# Minibinder variants against a Flavobacteriales CoA-binding protein

The target is a CoA-binding protein from Flavobacteriales.

Target sequence: MKEKVMVLGASENSSRYSYKAILKLNEYGHQVFAIGKKAGEVRGVSVKTIFPTHKIDTISIYLNLSNQKEYYERILDLEPNRIIFNPGAENEELFNLAKSQNIDVINACTLVMLSLGVF

Starting binder sequence: MKLKDMNAEQLFEYYVERMGEQPLSEEEKEILFEILMKAVKKAGIESNEDKLDFFDDFMFQIKQERKKRGLSAPKGEEELKKEFKEYVKANQ

Predicted starting complex, target first:
């Protein structure tokens, strides 16, 4: 099922998993919204610094706990159906806050999920 | 159903339940490593270092799913990773 997916922690650095995730999500037919600290581009997908104002099905987080803190309100206000905390992005505080608001929360690797067909 | 006939989702489910106190058989390791190599290819991962990182991410997902089900962490992950590293070298 095709989703609207926000990748939080996007980077133009092609060695980063967030970069690879943007490419693979797009390749699998998902609509990708890349959000990072700097505006940029990943193979035709714009990297923006401002959150979308429309519904997002899944947020895939690639930021460590410290760098997530500035985004809590914006993430929760977006009311996604799901948040994926990729390896290195684990965050019990945000996980529990989102869970209390009936957002699906999981610790998982987006690339592994895509490669195994379980996204 | 035989392991060789399973799709990736079915195999992930198998290894989630299977990886516990008992070590994998040689056949189970070979099938796992073949699946991982196919998955890294689908992910566009080319360097040996990144293939090992993918292994760690796969094991992270196994551990998280086992924790969700109330199952113990897999034993022998470090040894299995060393075997996968040799498999990656042999299959460059």
């Amino acid at each position: 099922m095709k989703e609207k997916v926000m990748v939080l922690g996007a980077s133009e650095n092609s060695s980063r998993y967030s970069y690879k995730a943007i490419l693979k999500l797009n390749e699998y037919g998902h609509q990708v919204f890349a959000i990072g600290k700097k505006a940029g581009e990943v193979r035709g997908v714009s990297v923006k610094t401002i959150f979308p104002t429309h519904k997002i099905d899944t947020i895939s987080i690639y930021l460590n706990l410290s760098n997530q803190k500035e985004y809590y309100e914006r993430i929760l206000d977006l009311e996604p159906n799901r948040i994926i905390f990729n390896p290195g992005a684990e965050n019990e505080e945000l996980f529990n806050l989102a869970k209390s608001q009936n957002i699906d929360v999981i610790n998982a690797c987006t690339l592994v999920m895509l490669s195994l067909g379980v996204f | 159903m035989k392991l060789k006939d399973m799709n990736a989702e079915q195999l992930f489910e198998y290894y989630v339940e299977r990886m516990g106190e008992q070590p994998l058989s040689e056949e189970e390791k070979e099938i796992l490593f073949e699946i991982l190599m196919k998955a890294v290819k689908k992910a566009g991962i080319e360097s040996n270092e990144d293939k090992l990182d993918f292994f760690d991410d796969f094991m992270f997902q196994i551990k998280q799913e086992r924790k969700k089900r109330g199952l113990s962490a897999p034993k022998g992950e470090e040894e299995l990773k060393k075997e996968f590293k040799e498999y990656v070298k042999a299959n460059q």

All structures and effects described here come from computation, and none has been measured experimentally.

## Helix 3 and the target's Pro87 and Tyr17

The binder with F60S should bind less avidly than the baseline, here the starting design. Phe60, on binder helix 3, rests against the target's Pro87, Glu90, Asn107 and Ala108. With serine the binder cannot be placed reliably, perhaps because so small a side chain leaves this patch uncovered.

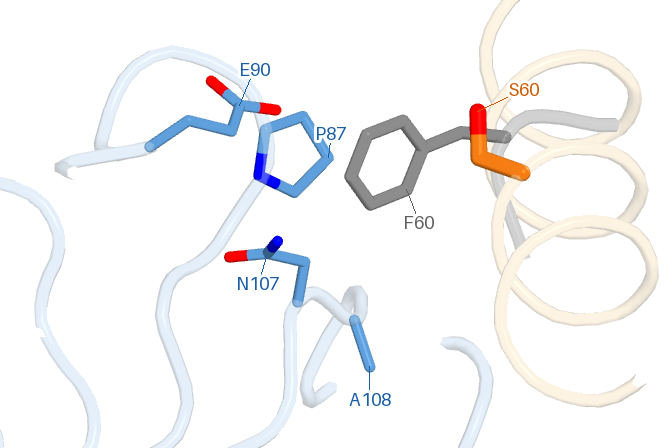
F60S beside target Pro87, Glu90, Asn107 and Ala108, with the old side chain gray, the new one orange and target residues blue. These views use one predicted model apiece and draw its polar contacts as dashes; the discussion ignores those that don't recur across predictions.

D53N is predicted to leave binding about unchanged, and the baseline stays. Either side chain at this helix 3 position only grazes target Tyr17. A salt bridge from binder Asp50 to target Lys20 disappears at little apparent cost.

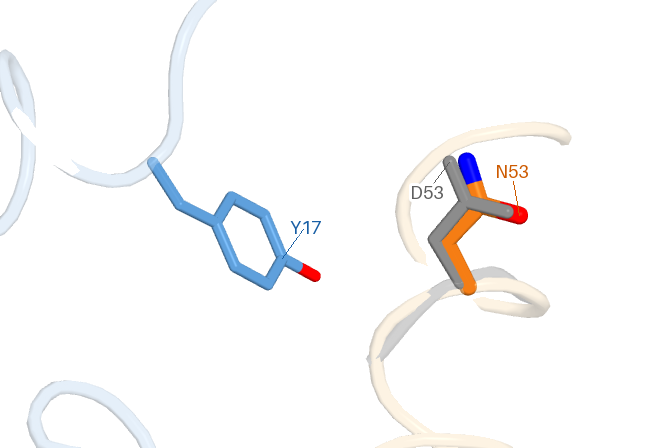
D53N beside target Tyr17.

## Helices 2 and 3 across the target's Lys24 and Ala108

Against the baseline, A43M likely wins on binding by a wide margin. Ala43, on binder helix 2, scarcely reaches target Lys24 and Ser115, whereas methionine lies against both and against Leu111 and Leu114, probably filling empty space. Binder Lys42 gains a hydrogen bond to the target's Ser115 backbone, although binder Asp50 loses its salt bridge and binder Phe58 leaves target Leu116. This mutant becomes the baseline.

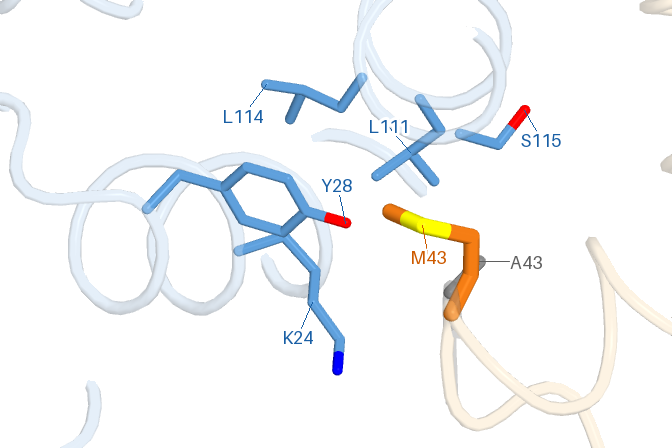
A43M among target Lys24, Tyr28, Leu111, Leu114 and Ser115.

The F60E mutant's predicted binding underperforms the baseline. Glutamate makes no lasting contact where the ring sat, and among other shifts, binder Asp57 lets go of target Tyr17. An acid plausibly suits neither the nonpolar Pro87 nor the acidic Glu90 of the target.

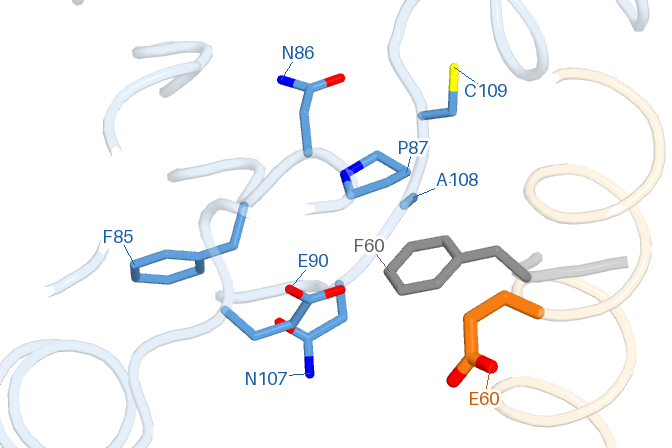
F60E with the target patch around Pro87, Glu90, Asn107 and Ala108.

What K42Y does, in the model, is sharply reduce binding. Lys42, on binder helix 2, hydrogen-bonds through its backbone to target Lys24 and also bonds to the target's Ser115 backbone. The mutant has no dependable docking geometry, so crowding by the ring is only a possible explanation.

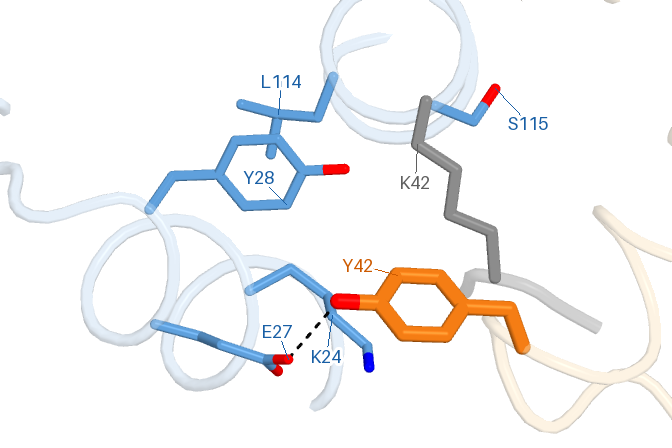
K42Y near target Lys24, Glu27, Tyr28, Leu114 and Ser115.

The binder with M43Q should bind far less avidly than the baseline. Glutamine stays against target Lys24 and hydrogen-bonds to Ser115, but gives up methionine's contacts with Leu111 and Leu114. The side chains are similar in length, which suggests that this site rewards nonpolar character as well as reach.

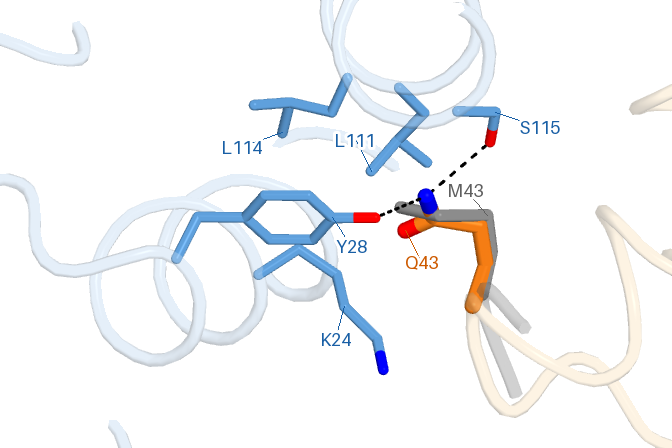
M43Q among target Lys24, Tyr28, Leu111, Leu114 and Ser115.

## Helix 3 against the target's Val112

F54H is predicted to weaken binding greatly. Binder Phe54 leans on target Val112, and with histidine the complex has no trustworthy arrangement. A smaller, more polar ring may be a poor partner for valine.

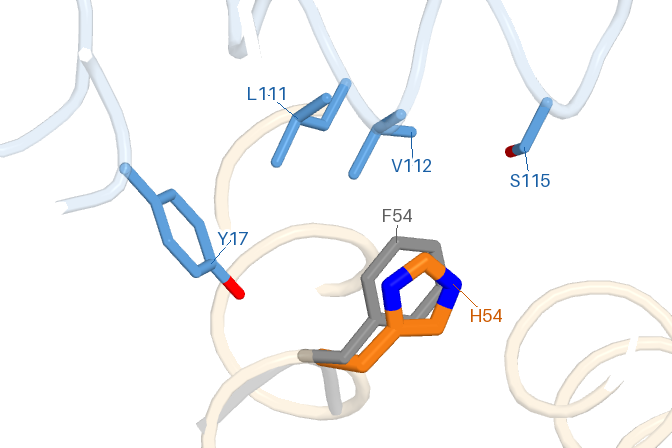
F54H laid onto the earlier design's pose, near target Tyr17, Leu111, Val112 and Ser115.

Against the baseline, Q61R likely loses heavily on binding. Binder Gln61 sits against target Ala108 and Val112 and hydrogen-bonds to the Cys109 backbone. The mutant cannot be docked with confidence, possibly because a long, charged side chain does not fit there.

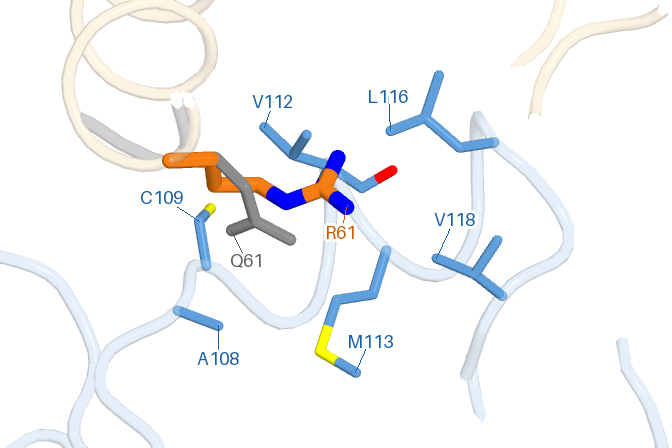
Q61R laid onto the earlier design's pose, near target Ala108, Cys109, Val112 and Leu116.

The Q61T mutant's predicted binding far outperforms the baseline. Threonine preserves glutamine's contacts, while binder Ile35 now meets target Leu116 and binder Phe58 meets target Val112 and Leu116. The shorter side chain may let the neighboring nonpolar surfaces settle together. Q61T joins A43M in the baseline.

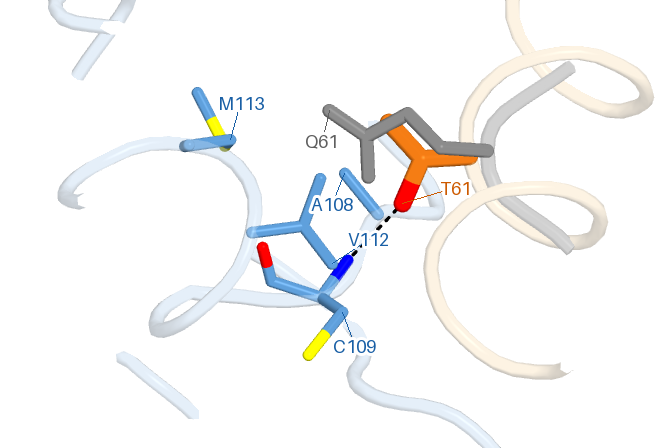
Q61T beside target Ala108, Cys109, Val112 and Met113.

The computed effect of F58N is a large drop in binding. Asparagine still touches target Val112 but no longer reaches Leu116, and binder Ile35 loses that leucine too. The binder's Met43 and Thr61 also shed contacts, so the ring appears to support packing beyond its own site.

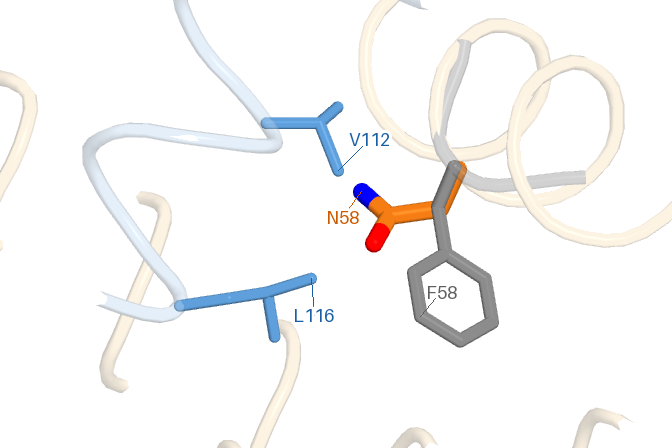
F58N beside target Val112 and Leu116.

## Along the binding face of helix 3

The binder with F60R should bind much less avidly than the baseline. Arginine retains much of the ring's packing, forms a salt bridge with target Glu90 and hydrogen-bonds to the target backbone at Phe85 and Ala108. However, binder Glu9 leaves target Val118, and binder Asp57 leaves target Tyr17. Together with serine and glutamate, this suggests that polar groups cannot replace the nonpolar ring.

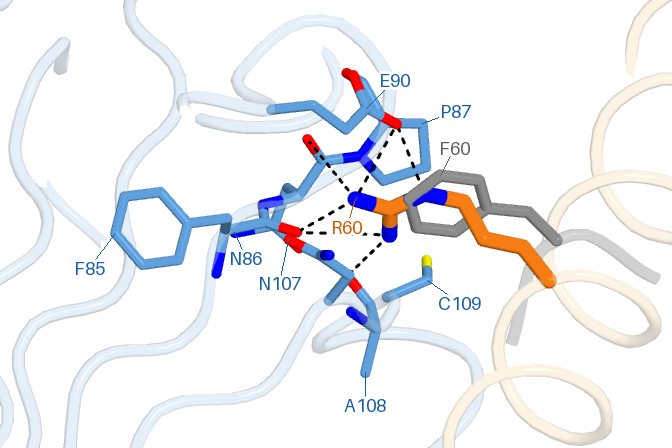
F60R with the target patch around Phe85, Pro87, Glu90 and Ala108.

D57T is predicted to weaken binding. Like binder Asp57, threonine lies against target Tyr17, Pro87 and Cys109, but it lacks the hydrogen bond to Tyr17. Losing the carboxylate, a good acceptor, may account for the difference.

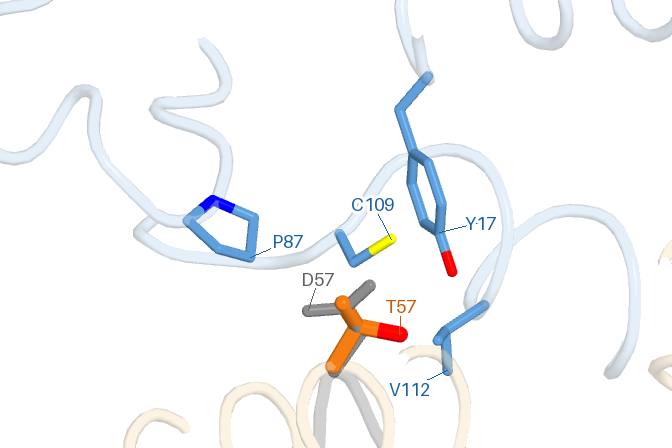
D57T near target Tyr17, Pro87, Cys109 and Val112.

Against the baseline, F54W with K67Y likely loses on binding by a wide margin. Binder Trp54 extends beyond target Val112 to Leu111 and Ser115, while binder Tyr67 forfeits lysine's salt bridge to target Glu92 and finds no stable partner. Binder Ile35 and Met43 also part from target Leu116 and Tyr28, respectively. Either added bulk or lost charge could be responsible, since neither substitution is tested alone.

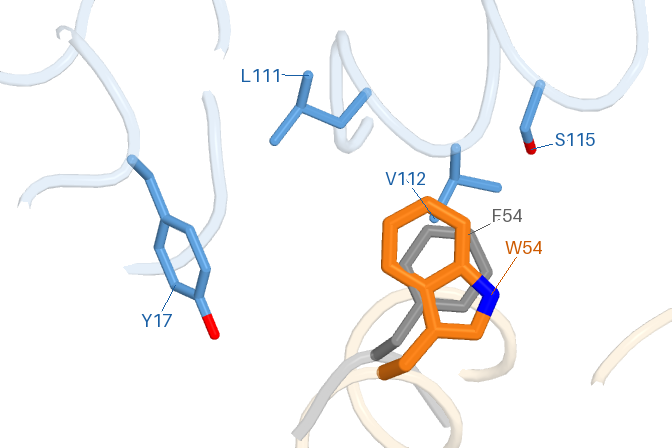
F54W near target Tyr17, Leu111, Val112 and Ser115.

The Q64I mutant's modelled binding falls far short of the baseline. Isoleucine still touches target Asn107 but cannot reproduce the hydrogen bond from binder Gln64, and the binder's Ile35, Phe60 and Thr61 lose some packing. The target's amide probably needs a polar partner.

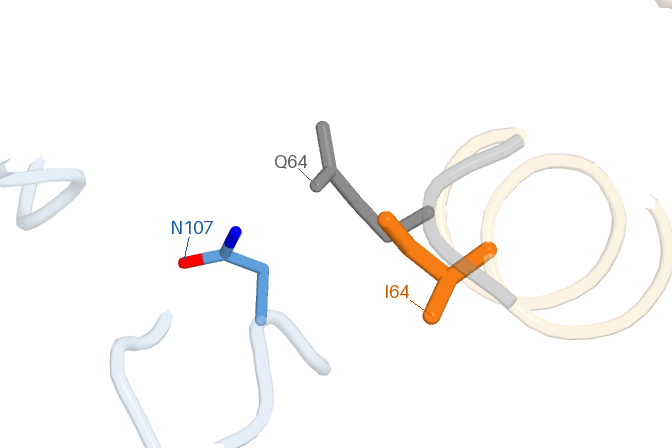
Q64I beside target Asn107.

## Helix 2, the adjoining loop and the Asn107 contact

What G44D and Q64N do together, in the model, is boost binding. In the binder's loop, Gly44 only brushes target Lys24, whereas aspartate forms a salt bridge with it and a backbone hydrogen bond to target Lys20, despite the like charge of target Glu27 nearby. On binder helix 3, Asn64 keeps the hydrogen bond to target Asn107. Binder Met43 gains a backbone bond to target Lys20, while binder Asp57 loses target Tyr17. Neither substitution can be credited separately, and both enter the baseline.

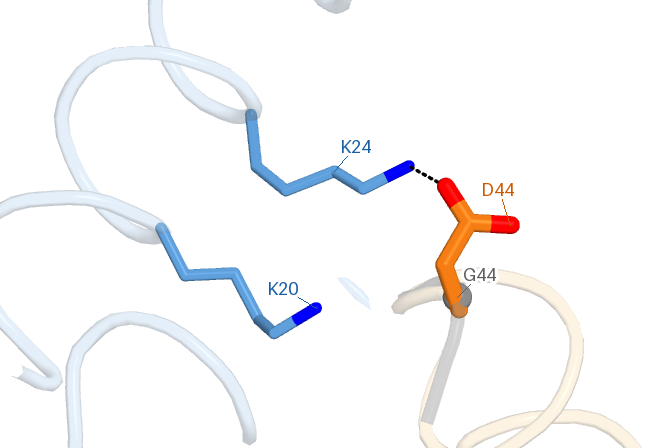
G44D beside target Lys20 and Lys24.

The binder with K42N should bind about as avidly as the baseline, which keeps lysine. Asparagine loses the contacts with target Ser115 but retains the backbone hydrogen bond to target Lys24. Lysine's side chain thus seems dispensable in this background, even though bulky tyrosine fares poorly in an earlier one.

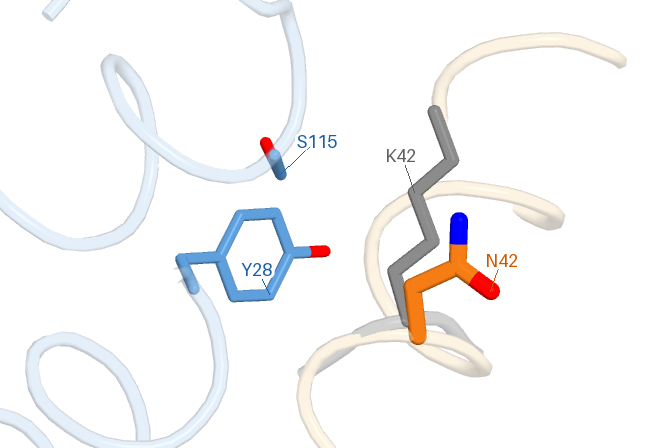
K42N near target Tyr28 and Ser115.

I35L is predicted to leave binding essentially unchanged and is not carried forward. Both side chains reach from binder helix 2 to target Leu116, and their similar size and nonpolar character probably make them interchangeable. An added contact between binder Met43 and target Leu114 brings no evident benefit.

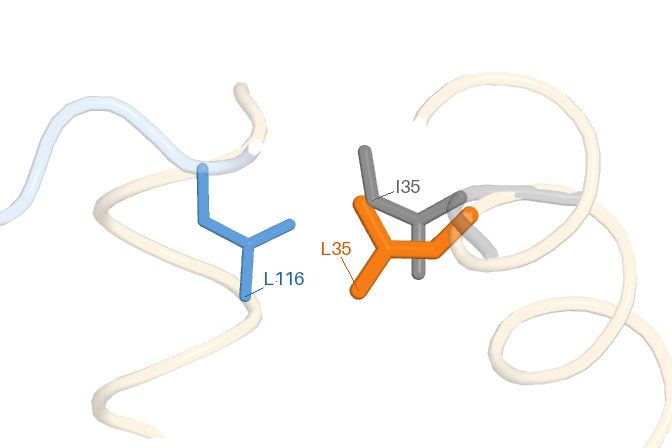
I35L beside target Leu116.

## The interface as a whole

The best design carries A43M, G44D, Q61T and Q64N. It is predicted to bind far better than the start, and its interface is modelled with confidence.

Best design sequence: MKLKDMNAEQLFEYYVERMGEQPLSEEEKEILFEILMKAVKKMDIESNEDKLDFFDDFMFTIKNERKKRGLSAPKGEEELKKEFKEYVKANQ

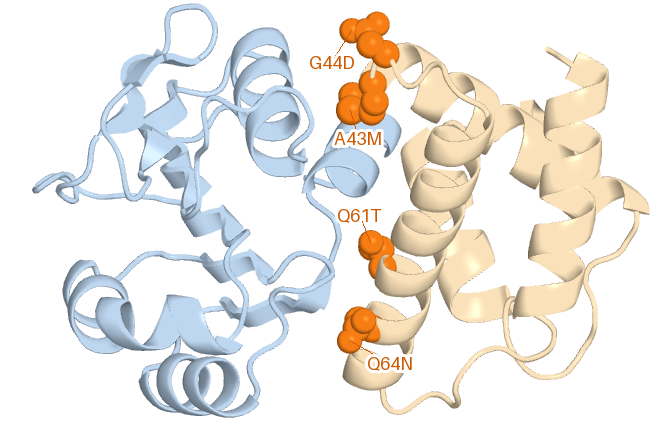
The whole complex, with the target pale blue, the binder pale orange and side chains that differ from the start as orange spheres.

The predictions favor nonpolar cover over the target helix bearing Leu111, Val112 and Leu116. On the binder, this means methionine at 43, phenylalanine at 54 and 58, and isoleucine or leucine at 35. Binder Phe60 is preferred over the target's Pro87 and Ala108.

Among the binder's polar positions, they favor compact threonine at 61 and an amide at 64 that can hydrogen-bond to target Asn107. Binder Asp44, facing target Lys24, is supported only in combination with Asn64. Aspartate is preferred to threonine at binder position 57, although its bond to target Tyr17 is absent from the best design. Binder positions 42 and 53 tolerate asparagine.

The predictions argue against polar replacements at binder positions 43, 54, 58 and 60, even ones that add hydrogen bonds. They also disfavor bulky side chains such as tyrosine at 42 or arginine at 61, and nonpolar isoleucine at 64.